Fitting a nanobody to acetolactate synthase

A surface that mixes aromatic rings with charged groups poses a chemical problem: a binder must cover the greasy parts without stripping water from charges it cannot pair. This site on acetolactate synthase from Donghicola is such a surface, built from strands, loops and a little helix. All structures here are computed, as is every verdict on whether a substitution helps, harms or preserves binding; nothing is measured.

The target, possibly a single domain of the protein: MSVVRISVFVALFGAATTAAGQEGAPTVPSGLDLSLQEVILENLPDGKVQARYRYLAPDLADAGYDRVAGDFPALCDQYALPELTGQGHDVAHIILSMSDRPVVFGDSDPEAVQFFEAFSVTDATCVWEAF

The starting nanobody: QVQLVESGGGSAQPGGSLRLSCAVSGSIDRILMMGWFRQAPGKQRELVARIFRSDNPPNYADSVKGRFTISRDNGWNTVYLQSNSLKPEDSAVYYCNVLTRDEDGDGLDEYWGQGTQVTVSS

Predicted starting complex, target first:
Amino acid sequence: MSVVRISVFVALFGAATTAAGQEGAPTVPSGLDLSLQEVILENLPDGKVQARYRYLAPDLADAGYDRVAGDFPALCDQYALPELTGQGHDVAHIILSMSDRPVVFGDSDPEAVQFFEAFSVTDATCVWEAF
Amino acid sequence: QVQLVESGGGSAQPGGSLRLSCAVSGSIDRILMMGWFRQAPGKQRELVARIFRSDNPPNYADSVKGRFTISRDNGWNTVYLQSNSLKPEDSAVYYCNVLTRDEDGDGLDEYWGQGTQVTVSS
Repeated sequence: MSVVRISVFVALFGAATTAAGQEGAPTVPSGLDLSLQEVILENLPDGKVQARYRYLAPDLADAGYDRVAGDFPALCDQYALPELTGQGHDVAHIILSMSDRPVVFGDSDPEAVQFFEAFSVTDATCVWEAF
Repeated sequence: QVQLVESGGGSAQPGGSLRLSCAVSGSIDRILMMGWFRQAPGKQRELVARIFRSDNPPNYADSVKGRFTISRDNGWNTVYLQSNSLKPEDSAVYYCNVLTRDEDGDGLDEYWGQGTQVTVSS
């Protein structure tokens, strides 16, 4: 019985004591600036996991969903799934979110602009969750 | 818009049972899955159970498998959590959670209820 919360601090600007860039910040098709707020792992039966990758994107409201829609599969295939697999997880599902401001998991913020997408993992690739 | 109202919480003795209900209103035709999460004081919110609109079998946390059963009515107006063989560690606020396809096609929307308290005496 454990909810594992992995908080990733992205050291923005000067984190490496001088002029640090966004180390580990993903590169996505839209070009939007993203940083990972946190990863939440949920244990499923048979040793499988579901992961939530919660991204912060300050410019999300101006960008809009249509510009960032293609970013979700890129994030899943190029960042989230490889990281989880490299950590030894057997991944069933990945939920990705972008928010223009920090929102605590489980809270609602009607002022926040947020987009979510869900993927299943098939043949080591992310497939948009059809449910 | 979807609105969620939990009920059925309360006090129970160890080994007892409670049935939680989540009434769902609004645009229910786009619901993809429903579930229950719980949060004890000082702990992070954790998945308890979820049910899918598809034929996928329900998911359960290992800590409740075999004791809790998630179900729903035919119209997706209500999701239930039958909580049997309750233990003191099951004490928490239980939240209903619903994931829908956004009406305008802008991804998914996630909704949370206000929560219902379950207290199992030690």

Numbering runs sequentially along each chain and follows no antibody scheme. Each step alters the incumbent, the best nanobody so far, and its substitutions are kept only if the variant ranks better.

Step 1. What happens with methionine in place of Leu32 in CDR1 and lysine in place of Ser54 in CDR2?

Prediction: The pair ranks worse. Methionine rests on target Phe131 as leucine does, and lysine lies against that residue, which serine only grazes. These contacts do not explain the decline.

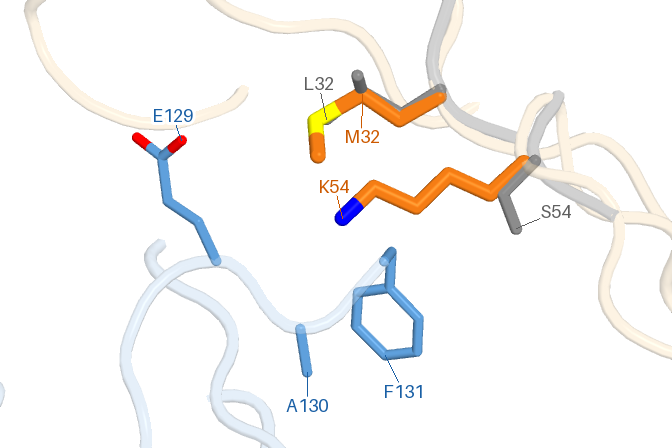
Methionine for Leu32 and lysine for Ser54 near target Glu129 and Phe131, with old side chains gray, new ones orange and target residues blue. Each close-up shows one of several predicted models, with close polar atoms joined by dashes; the text follows the consensus of the predictions, so the two can differ.

Step 2. What about phenylalanine in place of Leu32?

Prediction: The calculation disfavors it. Position 32 leaves target Phe131 for Ala118, Glu129 and Ala130, and the pose shifts. Binder Phe52 also loses Phe131, although contacts form elsewhere. The ring may be too bulky for leucine's place.

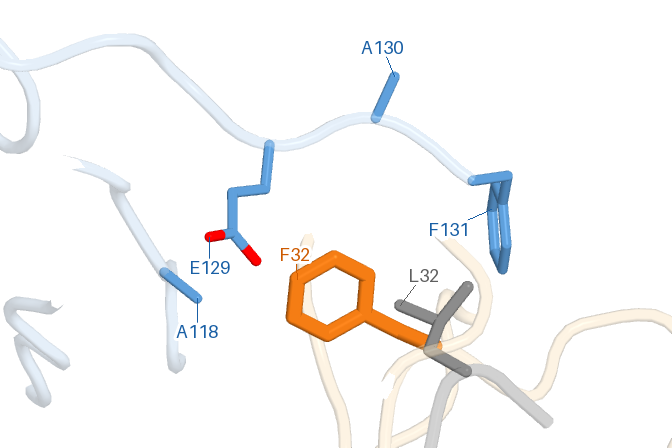
Phenylalanine for Leu32, with target Ala118, Glu129, Ala130 and Phe131.

Step 3. How does valine fare in place of Leu108, in CDR3?

Prediction: It ranks far worse. Leucine lies across target Phe116, Glu117 and Ala118, and its backbone hydrogen-bonds to that of Phe116. With valine, the nanobody cannot be placed reliably. The shorter side chain may fail to cover this strand.

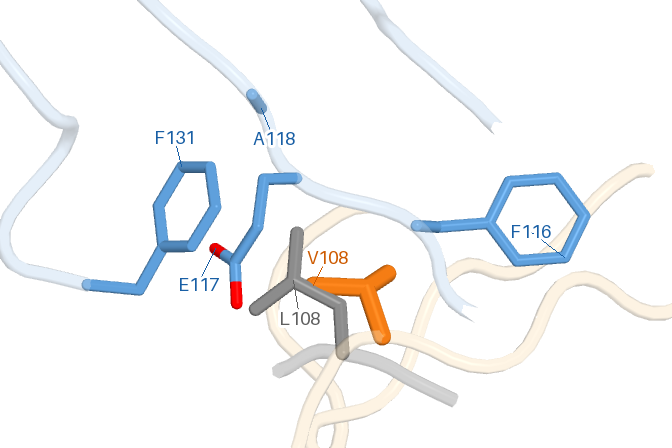
Valine for Leu108, with target Phe116, Glu117 and Ala118.

Step 4. And threonine in place of Leu108?

Prediction: This is strongly disfavored, and no dependable pose emerges. Like valine, threonine is short and branches next to the backbone. Since both polar and nonpolar versions lose, leucine's reach and shape probably matter against the target strand.

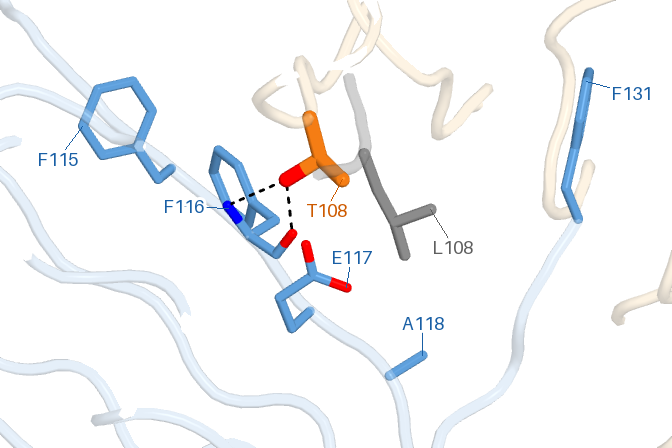
Threonine for Leu108, with target Phe115 through Ala118.

Step 5. What follows from serine in place of Asn59, in CDR2?

Prediction: The design ranks worse. Either residue touches target Leu44. Among changes elsewhere, binder Phe52 moves from target Phe131 to His93, but no contact clearly accounts for the result.

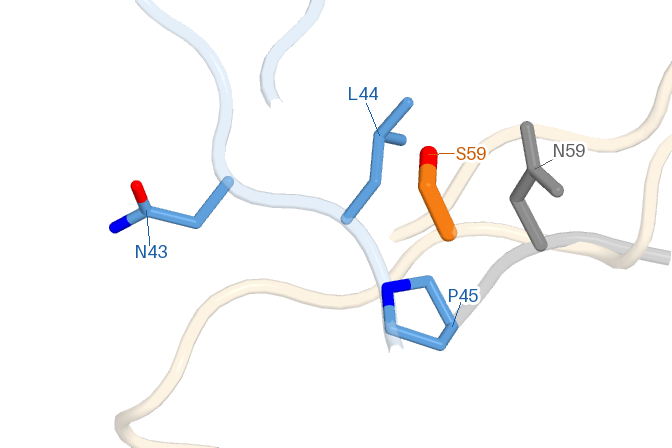
Serine for Asn59, with target Asn43, Leu44 and Pro45.

Step 6. What about threonine in place of both Ser54 and CDR3's Arg101?

Prediction: The pair ranks far worse, with the binding mode left uncertain. In the incumbent, Ser54 only brushes target Phe131, while Arg101 forms a salt bridge with target Glu117. Losing that bridge is a plausible cause, but neither substitution is tested alone.

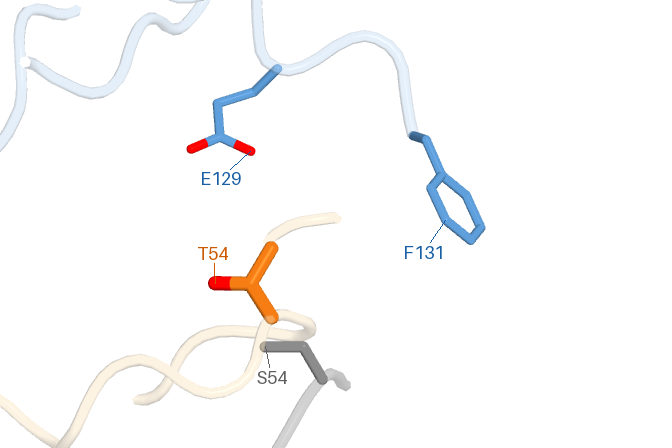
Threonine for Ser54, with target Glu129 and Phe131.

Step 7. How do phenylalanine in place of Met33 in CDR1 and lysine in place of Glu110 in CDR3 fare?

Prediction: The calculation strongly disfavors them and finds no trustworthy complex. Before the change, Met33 contacts target Phe131 and Glu110 pairs with target Arg52. Added bulk, charge repulsion or both could be responsible.

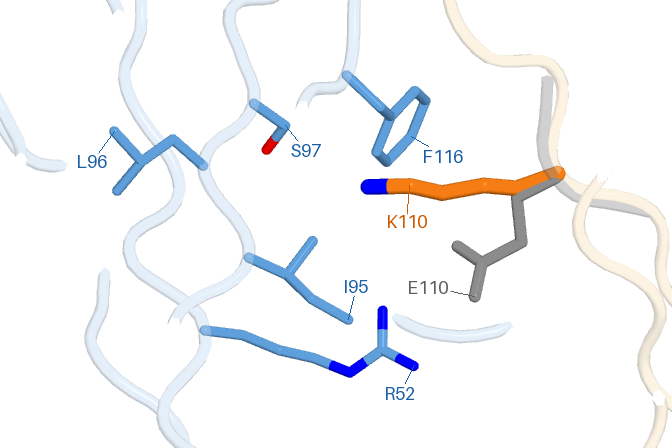
Lysine for Glu110, overlaid on the incumbent's pose, with target Arg52, Ile95 and Phe116.

Step 8. What comes of tyrosine in place of Ser54 and isoleucine in place of CDR3's Gly105?

Prediction: This variant ranks far worse and has no reliable pose. The small originals scarcely reach target Phe131 and Tyr65, respectively. Larger side chains might crowd the interface, or the loop might need glycine's flexibility.

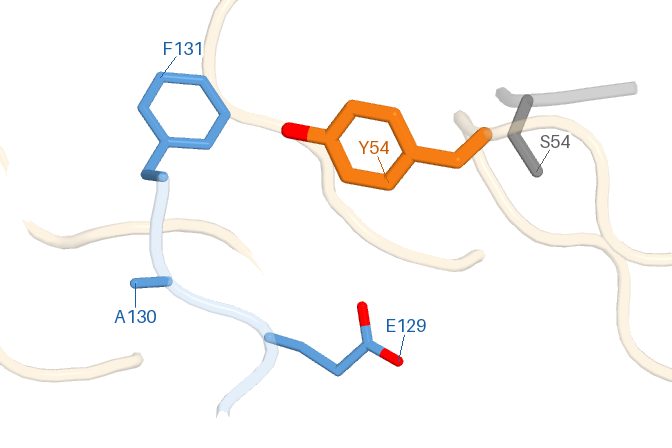
Tyrosine for Ser54, with target Glu129, Ala130 and Phe131.

Step 9. What about glycine in place of Leu99, in CDR3?

Prediction: It is heavily disfavored. Leucine sits against target Phe131, whereas the glycine variant cannot be positioned with confidence. Removing the side chain may leave a cavity and loosen the loop.

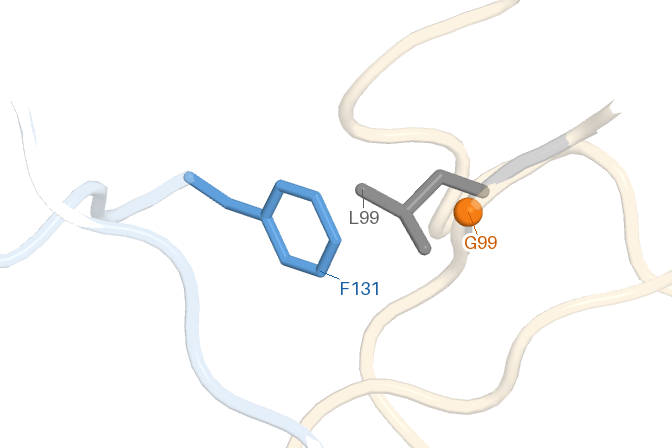
Glycine for Leu99, with target Phe131.

Step 10. How does tyrosine fare in place of Phe52, in CDR2?

Prediction: It ranks better, and this design becomes the incumbent. Phenylalanine touches target Phe131, while tyrosine makes no lasting target contact, so the contacts do not explain the gain. Its hydroxyl may simply suit an exposed position.

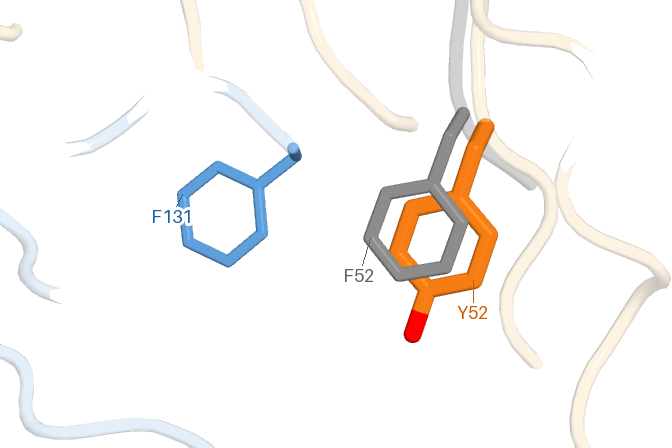
Tyrosine for Phe52, with target Phe131.

Step 11. What follows from threonine in place of Asp102, in CDR3?

Prediction: The design ranks far worse. Neither residue steadily touches the target. Elsewhere, some contacts appear, but binder Asp106 loses target Phe115. Aspartate may help shape the loop, an indirect role that these contacts cannot establish.

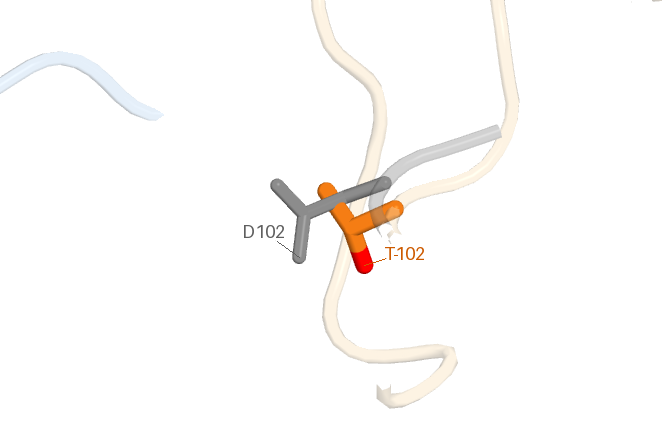
Threonine for Asp102, with no target residue near enough to draw.

Step 12. What about phenylalanine in place of Leu99 and tryptophan in place of Asp106, both in CDR3?

Prediction: The calculation strongly disfavors the pair. Leu99 by now only skims target Phe131, while phenylalanine reaches target Ile95 and Phe116. Asp106 touches target Tyr65 and Phe115, near the like charge of Asp66. Tryptophan keeps Tyr65, adds a backbone hydrogen bond to it, and trades Phe115 for target Trp128. These seemingly helpful contacts leave the loss unexplained.

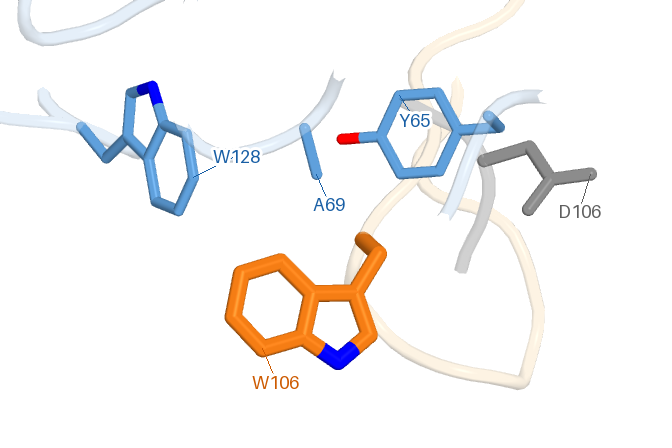
Tryptophan for Asp106, with the incumbent overlaid on the new pose beside target Tyr65, Ala69 and Trp128.

Step 13. And glutamate in place of Asp106?

Prediction: It ranks far worse. The longer acid stays on target Tyr65 and near Asp66 but loses Phe115. Tryptophan gives up that contact too, suggesting that aspartate's compact fit matters despite the neighboring negative charge.

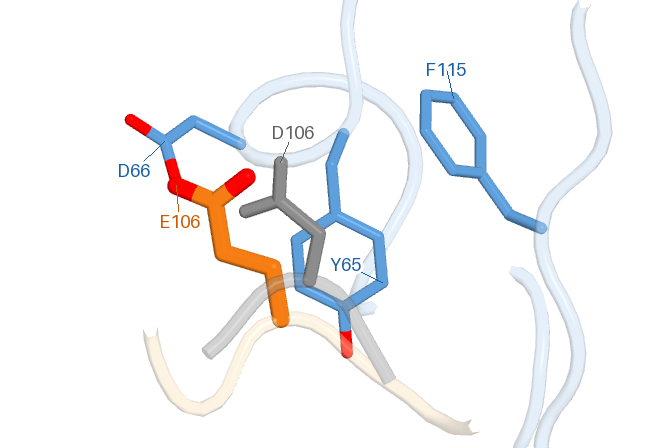
Glutamate for Asp106, with target Tyr65, Asp66 and Phe115.

Step 14. What happens with tyrosine in place of Leu99?

Prediction: It is disfavored. Where leucine grazes target Phe131, tyrosine meets Ile95 and Phe116 and hydrogen-bonds to target Arg52. However, binder Asp106 loses target Phe115, so the ring may displace another part of CDR3.

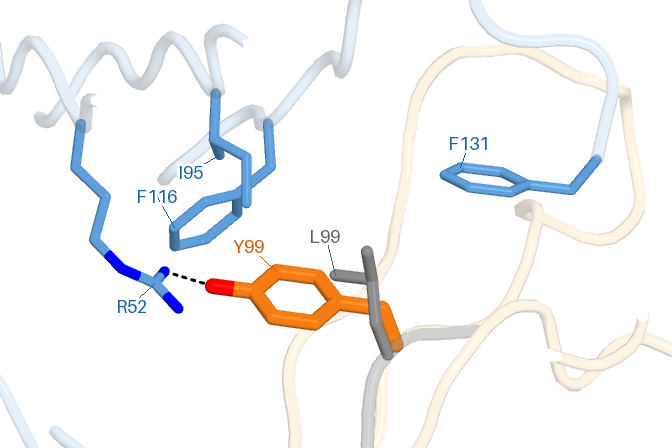
Tyrosine for Leu99, with target Arg52, Ile95, Phe116 and Phe131.

Step 15. How does lysine in place of Glu110 fare alone?

Prediction: It ranks far worse, leaving no credible pose. Lysine replaces the salt-bridge partner of target Arg52 with a charge that probably repels it. This substitution could by itself account for step 7.

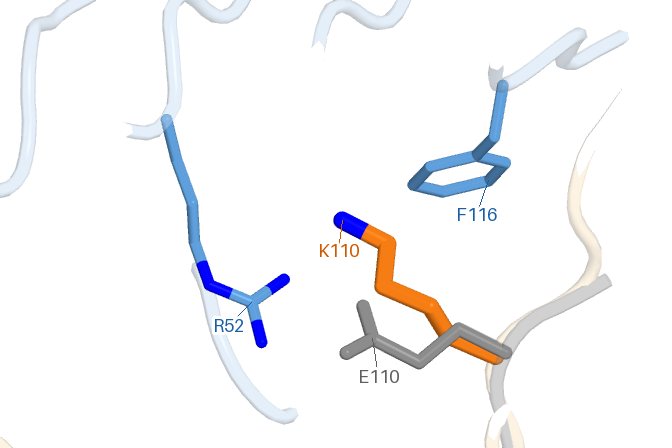
Lysine for Glu110, overlaid on the incumbent's pose, with target Arg52 and Phe116.

Step 16. What about phenylalanine in place of Gly107, in CDR3?

Prediction: The calculation strongly favors it, and it joins Tyr52 in the incumbent. Glycine hardly touches target Tyr65, Phe116 and Glu117, whereas the ring settles against Tyr65 and Phe115, probably burying aromatic surface. The pose shifts: binder Met33 moves from target Phe131 to Ile95, and framework Phe37 and Leu47 meet target Phe105 and Glu42, respectively. Binder Arg45 leaves Phe105, and Arg50 loses its hydrogen bond to target Gln50.

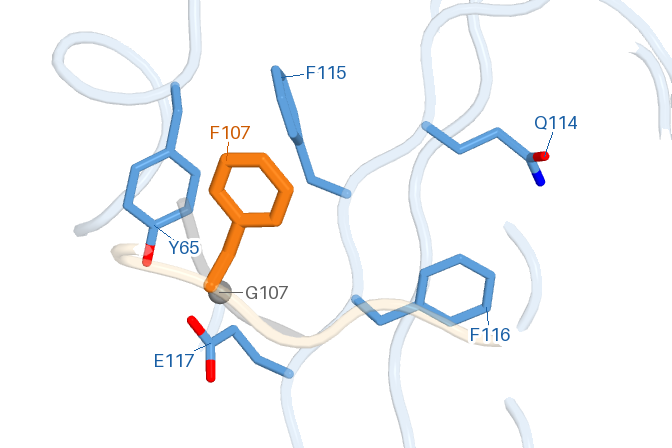
Phenylalanine for Gly107, with target Tyr65, Phe115 and Phe116.

Step 17. What comes of asparagine in place of Leu32 and isoleucine in place of Tyr52?

Prediction: Together they rank worse. Asparagine exchanges leucine's contact with target Ala130 and Phe131 for a hydrogen bond to Glu129. Binder Tyr52 now touches target His93 and hydrogen-bonds to Gln50, and isoleucine retains only His93. Either loss could matter.

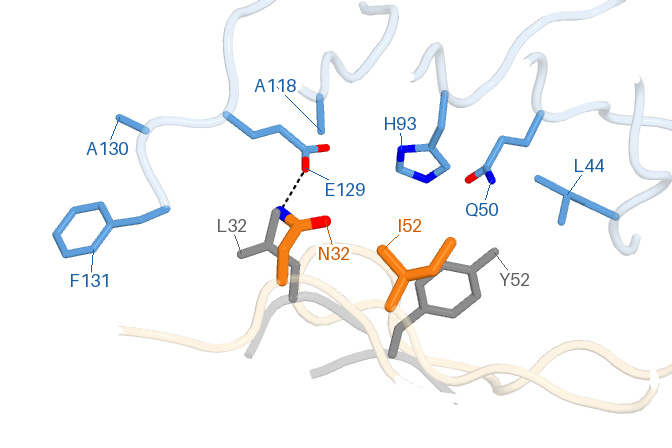
Asparagine for Leu32 and isoleucine for Tyr52, with target Gln50, His93, Glu129 and Phe131.

Step 18. How do isoleucine in place of Arg50 in CDR2 and glutamate in place of Asp109 in CDR3 fare?

Prediction: The pair ranks better, and both are kept. Arginine forms a salt bridge with target Glu42 but lies near the like charge of target Arg52, while isoleucine merely brushes Gln50. Either acid at 109 scarcely reaches target Phe116. Binder Tyr52 and Asn59 lose hydrogen bonds, but Tyr52 gains contact with target Phe131, whose backbone now hydrogen-bonds to binder Ser54 and Asn56. Relieved repulsion may contribute, though neither substitution can be credited alone.

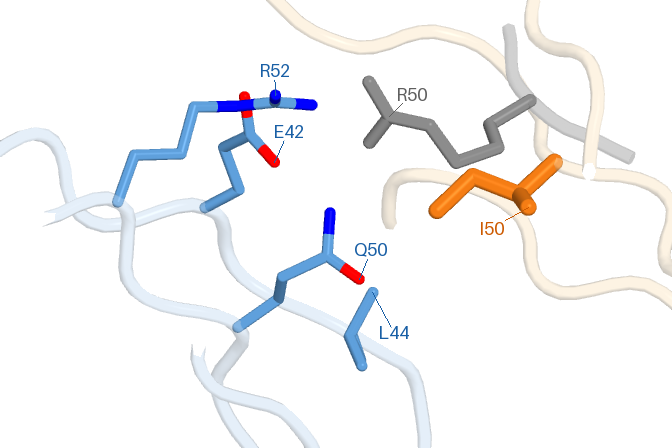
Isoleucine for Arg50, with target Glu42, Leu44, Gln50 and Arg52.

The best design overall carries Ile50, Tyr52, Phe107 and Glu109. It ranks far better than the start, and its interface is predicted with confidence.

Its sequence: QVQLVESGGGSAQPGGSLRLSCAVSGSIDRILMMGWFRQAPGKQRELVAIIYRSDNPPNYADSVKGRFTISRDNGWNTVYLQSNSLKPEDSAVYYCNVLTRDEDGDFLEEYWGQGTQVTVSS

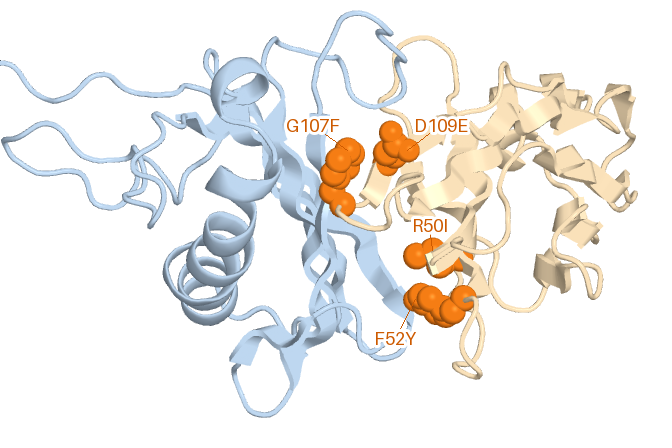
The whole final complex, with the target pale blue, the nanobody pale orange and side chains that differ from the start as orange spheres.

The predictions favor a binder whose CDR3 carries much of the interface. They call for an aromatic ring at 107 against target Tyr65 and Phe115, leucine at 108 along the target's Phe116 strand, and an acid at 110 facing target Arg52. Leucine is preferred at 99 and aspartate at 102 and 106. Binder Arg101 pairs with target Glu117 and Glu129, though its contribution is never isolated.

Outside CDR3, the predictions favor leucine at 32 and tyrosine at 52, both ending beside target Phe131. Framework Phe37, Arg45 and Trp112 cover the target's Phe105 and Gly106 but go untested. The calculation argues against a positive charge at 110, short branched residues at 108, larger residues at 106, phenylalanine at 32, and glycine or tyrosine at 99, even where a replacement adds contacts.